How can a small protein grip a surface made largely of proline, glycine and methionine, with few side chains to offer hydrogen bonds or charges? Such a site, spread over loops, a helix and a strand, lies on a MIP18 family-like domain-containing protein from the Cyanobacteriota/Melainabacteria group.

Target sequence: MAVPSAEEAPPAAPILPGEITNESLRSSLEKVVDPELHMNIVELGLVYKVEMINLGGPVPDVEVEMTLTSPGCPYGPAIMGQVPMVLKRDYGDAIGEVNVGLTFTPPWDPATMASEDVQFELGIF

Starting design, a helical minibinder of 86 residues: SKEESRLMKKFMRQATDTWIKELLKYALENKNLSEDDKKEIRERFDKQLQKVKEVDLSKPQDEVYNEFMAIFFDVKNIFEEIVGRQ

A model of the two together, with the target as the first chain:
């Protein structure tokens, strides 16, 4: 069985704390690739929410809410484990805890949730 | 790196734990399950959650991943056995 892994990317400059946004955190998750579909979880529409929380602490914590292509997805926990790994690689000590929640409500619907490019690749047109 | 390996093992434990808990919630919302089926899936998933806690993270990363994958497939099989017979 293939183990999901973060997409190899060129080295990037460290992201400074003042430059961290919910949008930058979401963009970083584009490095998490579903190993069966070979598409990133953001374009697949699997990431329902990314936000900074506990802003009163020394650094922000990150809350991610996501789903899987099905409840029994064979790569589910491995994909979910890559989420905080990618964020820690990109932001280091500039972020605190990364909390990954999973929900199957609403169920993943690629026709409404995936990008147009992914819908085309999946034959949903 | 050794710090990356430690983090990945920690995150895999968290992910497996979270997945089991959410899959249990999903199963218990199935209106076709009897109360006996709900009791059985709770008990069997709780045993798997205990196994997640007991995985020795000091082992090499591939061995730790293999232990979590074994738990994943056991949980998946329990789910299909109980929910799939509806």
């Amino acid at each position: 069985m293939a183990v999901p892994s973060a997409e190899e990317a060129p080295p990037a400059a460290p992201i400074l704390p003042g430059e961290i946004t919910n949008e930058s955190l979401r963009s970083s998750l584009e490095k998490v690739v579903d190993p069966e579909l070979h598409m990133n979880i953001v374009e697949l529409g699997l990431v329902y929410k990314v936000e900074m929380i506990n802003l009163g602490g020394p650094v922000p914590d990150v809350e991610v809410e996501m789903t899987l292509t099905s409840p029994g997805c064979p790569y589910g926990p491995a994909i979910m484990g890559q989420v905080p790994m990618v964020l820690k690689r990109d932001y280091g000590d500039a972020i605190g805890e990364v909390n990954v929640g999973l929900t199957f409500t609403p169920p993943w619907d690629p026709a409404t949730m995936a990008s147009e490019d992914v819908q085309f690749e999946l034959g949903i047109f | 790196s050794k710090e990356e390996s430690r983090l990945m093992k920690k995150f895999m434990r968290q992910a497996t734990d979270t997945w089991i808990k959410e899959l249990l919630k999903y199963a218990l919302e199935n209106k076709n399950l009897s109360e006996d089926d709900k009791k059985e899936i709770r008990e069997r998933f709780d045993k798997q959650l205990q196994k997640v806690k007991e995985v020795d993270l000091s082992k090499p990363q591939d061995e730790v991943y293999n232990e979590f994958m074994a738990i994943f497939f056991d949980v998946k099989n329990i789910f299909e056995e109980i929910v799939g017979r509806q």

All structures and outcomes here are computed predictions, not laboratory measurements. Mutations are always in the binder, and each mutant is built from and compared with the reference, the best design so far.

Problem. What happens with histidine in place of Leu7 and aspartate in place of Glu22, both in helix 1?

Solution. The mutant ranks far worse. Leu7 originally touches target Met85, and Glu22 lies against target Leu102, Thr103 and Phe104. The mutant cannot be placed reliably, so its contacts offer no explanation.

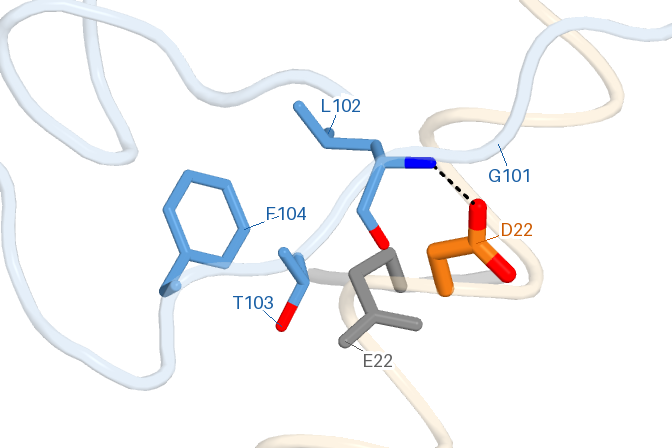
Aspartate in place of Glu22 near target Leu102, Thr103 and Phe104, with the old side chain gray, the new orange and the target blue. Throughout, dashed lines are the polar contacts of just the one model drawn; the description keeps to bonds found in a majority of the models.

Problem. How do serine in place of Leu7 and aspartate in place of Thr18 fare?

Solution. A large loss is predicted. No dependable complex emerges. The original residues meet target Met85 and Met80 respectively, greasy partners that may poorly suit a hydroxyl or a charge.

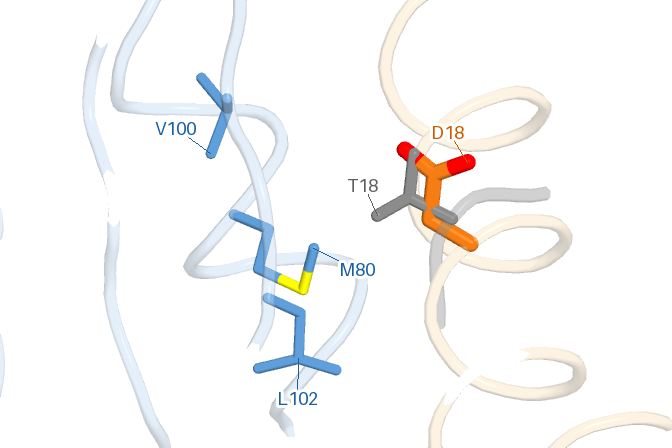
Aspartate in place of Thr18, near target Met80, Val100 and Leu102.

Problem. What about glutamine in place of Glu4 and leucine in place of Glu22?

Solution. The pair is expected to hurt greatly. Neutral glutamine cannot reproduce Glu4's salt bridge to target Arg89, a possible cause, although the mutant's placement is uncertain.

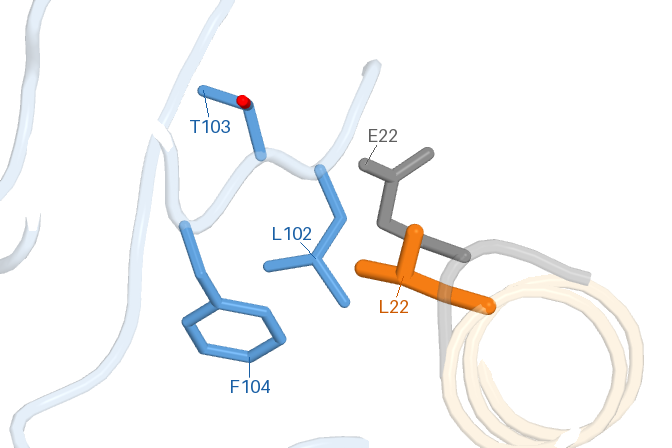
Leucine in place of Glu22, near target Leu102, Thr103 and Phe104.

Problem. What follows from leucine in place of both Phe11, in helix 1, and Met69, in helix 3?

Solution. This is a large predicted loss. Leu11 keeps target Pro84 and Met85 but loses Gly81, while position 69 still only grazes target Pro74. Glycine leaves its backbone exposed, and a broad ring probably covers it better.

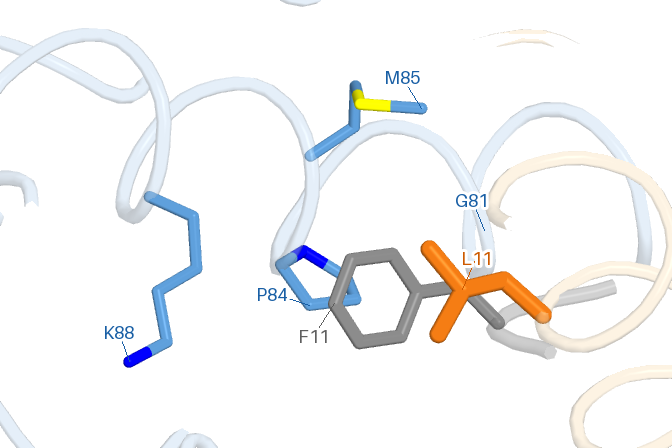
Leucine in place of Phe11, near target Gly81, Pro84 and Met85.

Problem. How does helix 1 take glycine in place of Ala15 and glutamate in place of Tyr26?

Solution. The mutant ranks much worse. Ala15 sits against target Pro77 and Met80, whereas glycine merely brushes the latter. Glu26 gives up tyrosine's contacts with target Pro71 and Phe104. Binder Trp19 and Leu23 also lose contacts, and new ones from helix 3 apparently cannot replace the missing nonpolar packing.

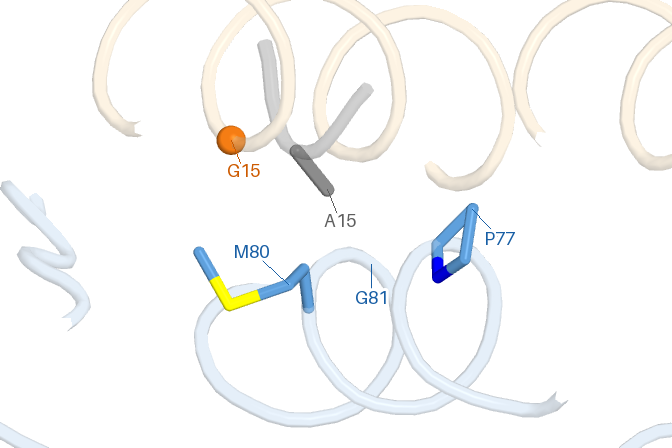
Glycine in place of Ala15, near target Pro77 and Met80.

Problem. What comes of isoleucine in place of Met8 and, in helix 3, tyrosine in place of Phe72?

Solution. Together they are expected to hurt badly. Tyr72 keeps the ring's packing and adds hydrogen bonds to the backbone of target Gly72 and Cys73. However, Ile8 loses target Gly81, and binder Glu22 loses target Thr103 and Phe104. Added hydrogen bonds need not pay off, since both partners must first shed water.

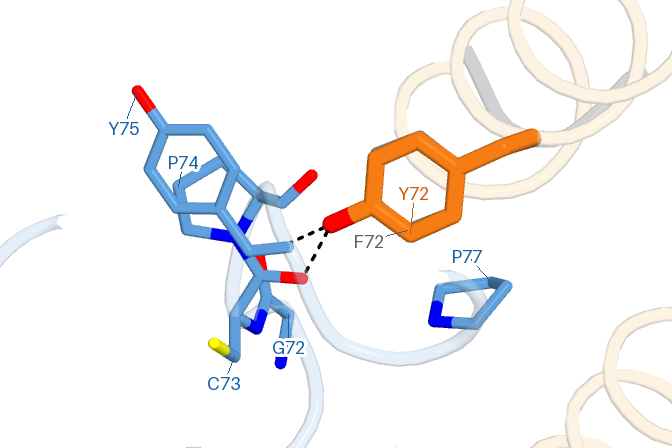
Tyrosine in place of Phe72, near target Gly72, Cys73 and Pro74.

Problem. What does phenylalanine do in place of both Glu4 and Trp19?

Solution. The mutant ranks worse. Phe4 touches target Met85 and Arg89 but forms no salt bridge. Phe19 keeps target Leu102 and trades Pro77 for Leu68, but lacks the ring NH that bonds to target Pro71's backbone. Either missing polar contact could matter.

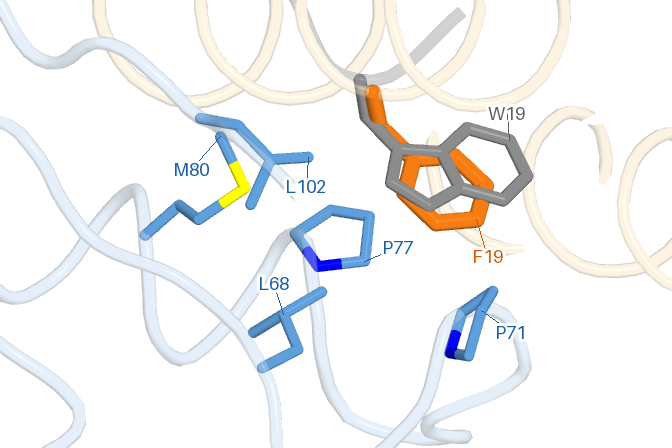
Phenylalanine in place of Trp19, near target Leu68, Pro71 and Leu102.

Problem. How do aspartate in place of Glu4 and asparagine in place of Glu22 compare with the reference?

Solution. They bring a large predicted loss. Asp4 retains its charge but not the salt bridge to target Arg89, presumably because it is too short. Asn22 holds only target Leu102.

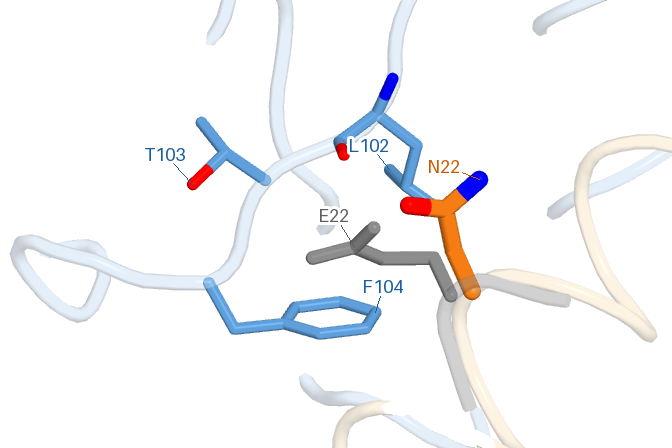
Asparagine in place of Glu22, near target Leu102, Thr103 and Phe104.

Problem. What happens with asparagine in place of Met8 and alanine in place of Phe11?

Solution. The result ranks far worse. Asn8 keeps only target Met85, and Ala11 only target Gly81, abandoning Pro84 and Met85. Thinner nonpolar cover over the target helix is the likely cost.

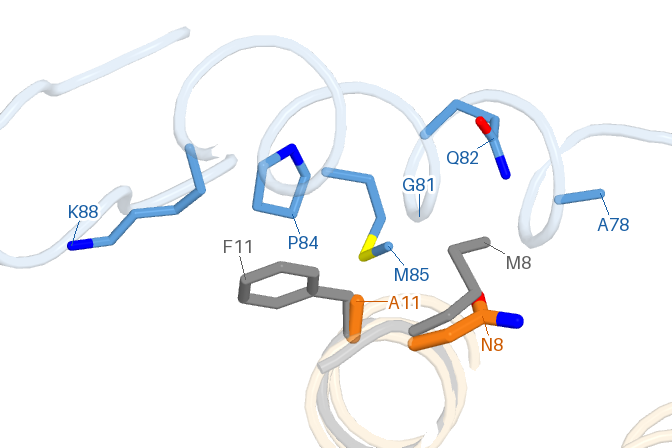
Alanine in place of Phe11 and asparagine in place of Met8, near target Gly81, Pro84 and Met85.

Problem. What about proline in place of Glu4, with leucine in place of Glu22?

Solution. The predicted loss is large. Proline cannot form the salt bridge and may disturb helix 1, but without a trustworthy complex the cause stays open.

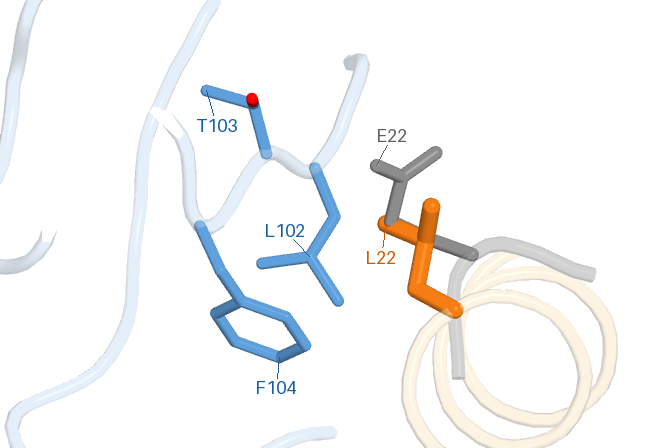
Leucine in place of Glu22, beside target Leu102, Thr103 and Phe104.

Problem. How do leucine in place of Trp19 and, in helix 2, methionine in place of Ile41 fare?

Solution. They are expected to help, and the mutant becomes the reference. Leu19 forfeits the hydrogen bond to target Pro71 but adds target Gly76 and Met80 to Pro77 and Leu102. Binder Tyr65 gains target Ala78, and binder Met69 gains target Tyr75 and Pro77, although Glu22 and Phe72 of the binder shed contacts. Position 41 has no stable target contact before or after, so repacking around Leu19 seems the likelier cause, though neither mutation is isolated.

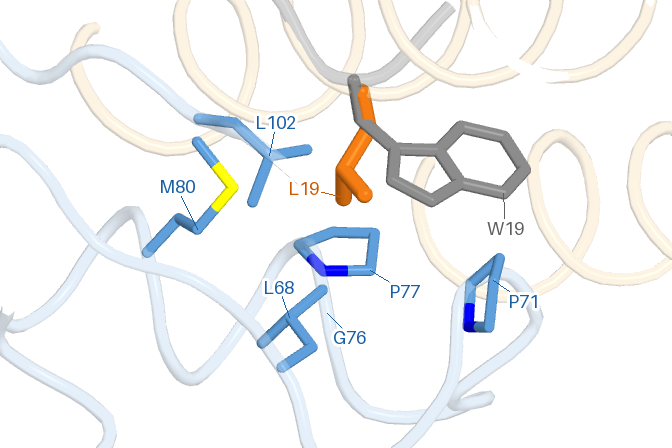
Leucine in place of Trp19, near target Gly76, Pro77, Met80 and Leu102.

Problem. What follows from tryptophan in place of Glu4 and serine in place of Tyr26?

Solution. This mutant ranks far worse. Trp4 spreads over target Met85, Lys88 and Arg89 without a salt bridge, and Ser26 lets go of target Pro71 and Phe104. Both ends of helix 1 plausibly lose an anchor.

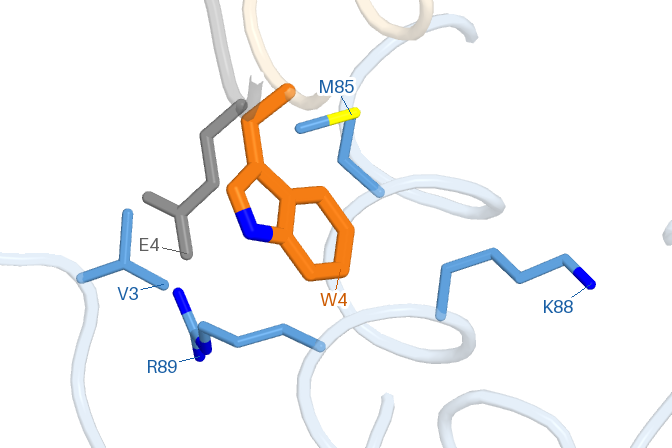
Tryptophan in place of Glu4, near target Met85, Lys88 and Arg89.

Problem. What comes of tryptophan in place of Leu19 and alanine in place of Phe72?

Solution. A gain is predicted, and both mutations join Met41 in the reference. Trp19 recovers its hydrogen bond to target Pro71 and now also lies along target Gly72, Cys73 and Pro74. Ala72 touches target Pro74 and Pro77, while binder Phe73 gains target Pro74 and Tyr75. Removing the bulky ring may let this target loop settle against the tryptophan.

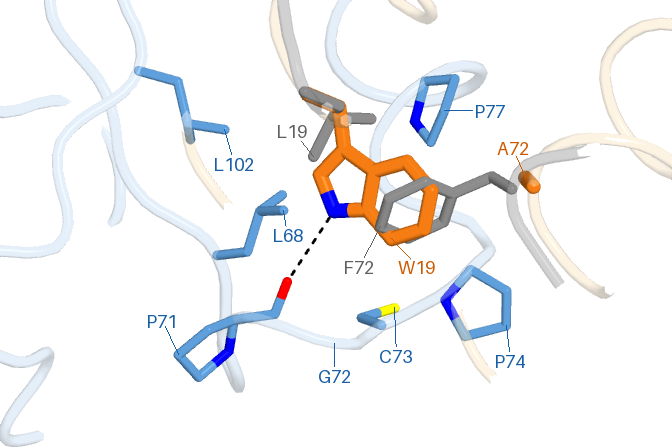
Tryptophan in place of Leu19 and alanine in place of Phe72, near target Pro71, Cys73, Pro74 and Pro77.

Problem. What do serine in place of Thr18 and, in helix 3, glutamate in place of Lys76 do?

Solution. The ranking hardly moves, and the reference stays. Ser18 only skims target Met80, which threonine contacts more fully. Position 76 touches target Pro74 with either charge, suggesting that its carbon chain does the work.

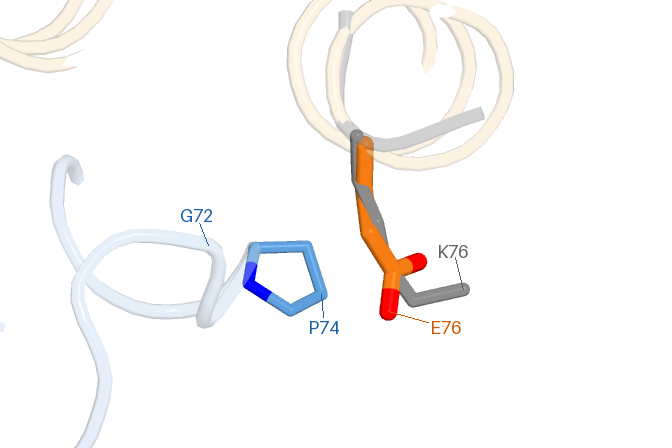
Glutamate in place of Lys76, near target Gly72 and Pro74.

Problem. How do alanine in place of Glu22 and asparagine in place of Phe73 fare?

Solution. The pair is predicted to be about neutral and is not kept. Ala22 still meets target Leu102. Asn73 loses target Tyr75 and nearly loses Pro74; the contacts do not explain why this is tolerated.

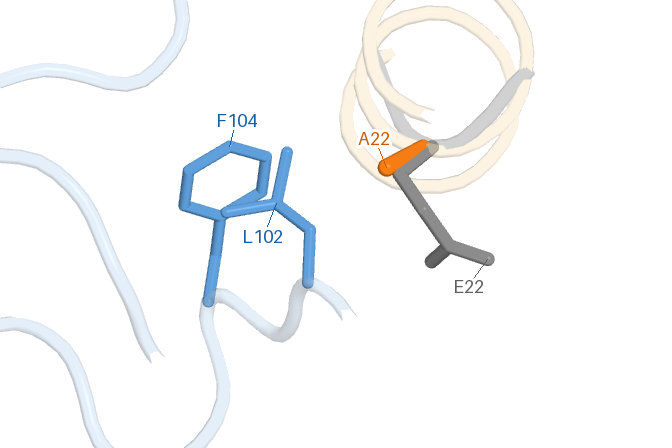
Alanine in place of Glu22, near target Leu102 and Phe104.

Problem. What about tyrosine in place of Leu23 and valine in place of Ala72?

Solution. The mutant ranks about level with the reference, which stands. Tyr23 keeps target Pro71 and Gly72, and Val72 keeps target Pro74 and Pro77, so both positions seem to have some spare room.

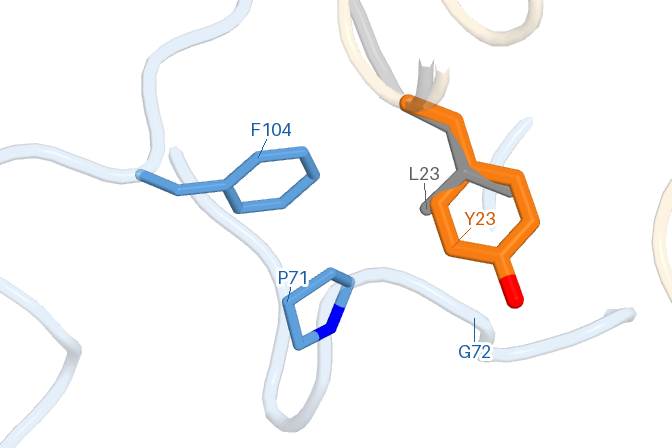
Tyrosine in place of Leu23, near target Pro71, Gly72 and Phe104.

Problem. What happens with lysine in place of Glu22 and proline in place of Ala72?

Solution. Little change is expected, and neither is carried forward. Lys22 still touches target Leu102, so charge there appears unimportant in this reference. Compact Pro72 preserves alanine's contacts.

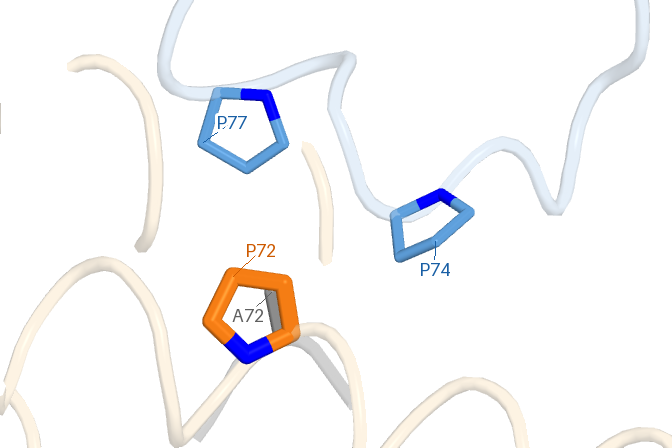
Proline in place of Ala72, near target Pro74 and Pro77.

The best design has methionine in place of Ile41 and alanine in place of Phe72, with Trp19 restored. It ranks far better than the start, and its interface is confidently predicted.

Final sequence: SKEESRLMKKFMRQATDTWIKELLKYALENKNLSEDDKKEMRERFDKQLQKVKEVDLSKPQDEVYNEFMAIAFDVKNIFEEIVGRQ

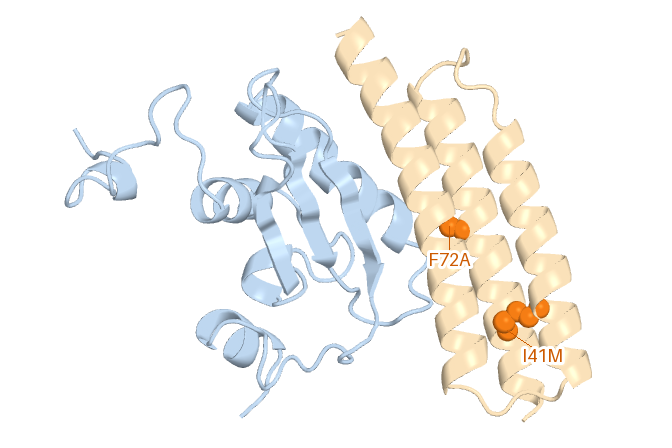
The final complex, with the target pale blue, the binder pale orange and the changed side chains, Met41 and Ala72, as orange spheres.

The predictions favor a mostly nonpolar face on helix 1: Met8 and aromatic Phe11 around target Met85, Ala15 against target Pro77 and Met80, and aromatic Tyr26 against target Pro71 and Phe104. They also favor Glu4, long enough to pair with target Arg89, and Trp19, bonded to the backbone of target Pro71. Tryptophan does best alongside a compact residue at binder position 72, such as alanine, facing target Pro74 and Pro77.

In that setting, binder positions 18, 22, 23, 73 and 76 appear to tolerate some variation. Because the mutations come in pairs, individual roles remain inferences, but the predictions argue against removing the salt bridge, shrinking Phe11, Ala15 or Tyr26, putting polar side chains at binder positions 7 and 8 or a charge at 18, and crowding the target loop with an aromatic ring at binder position 72.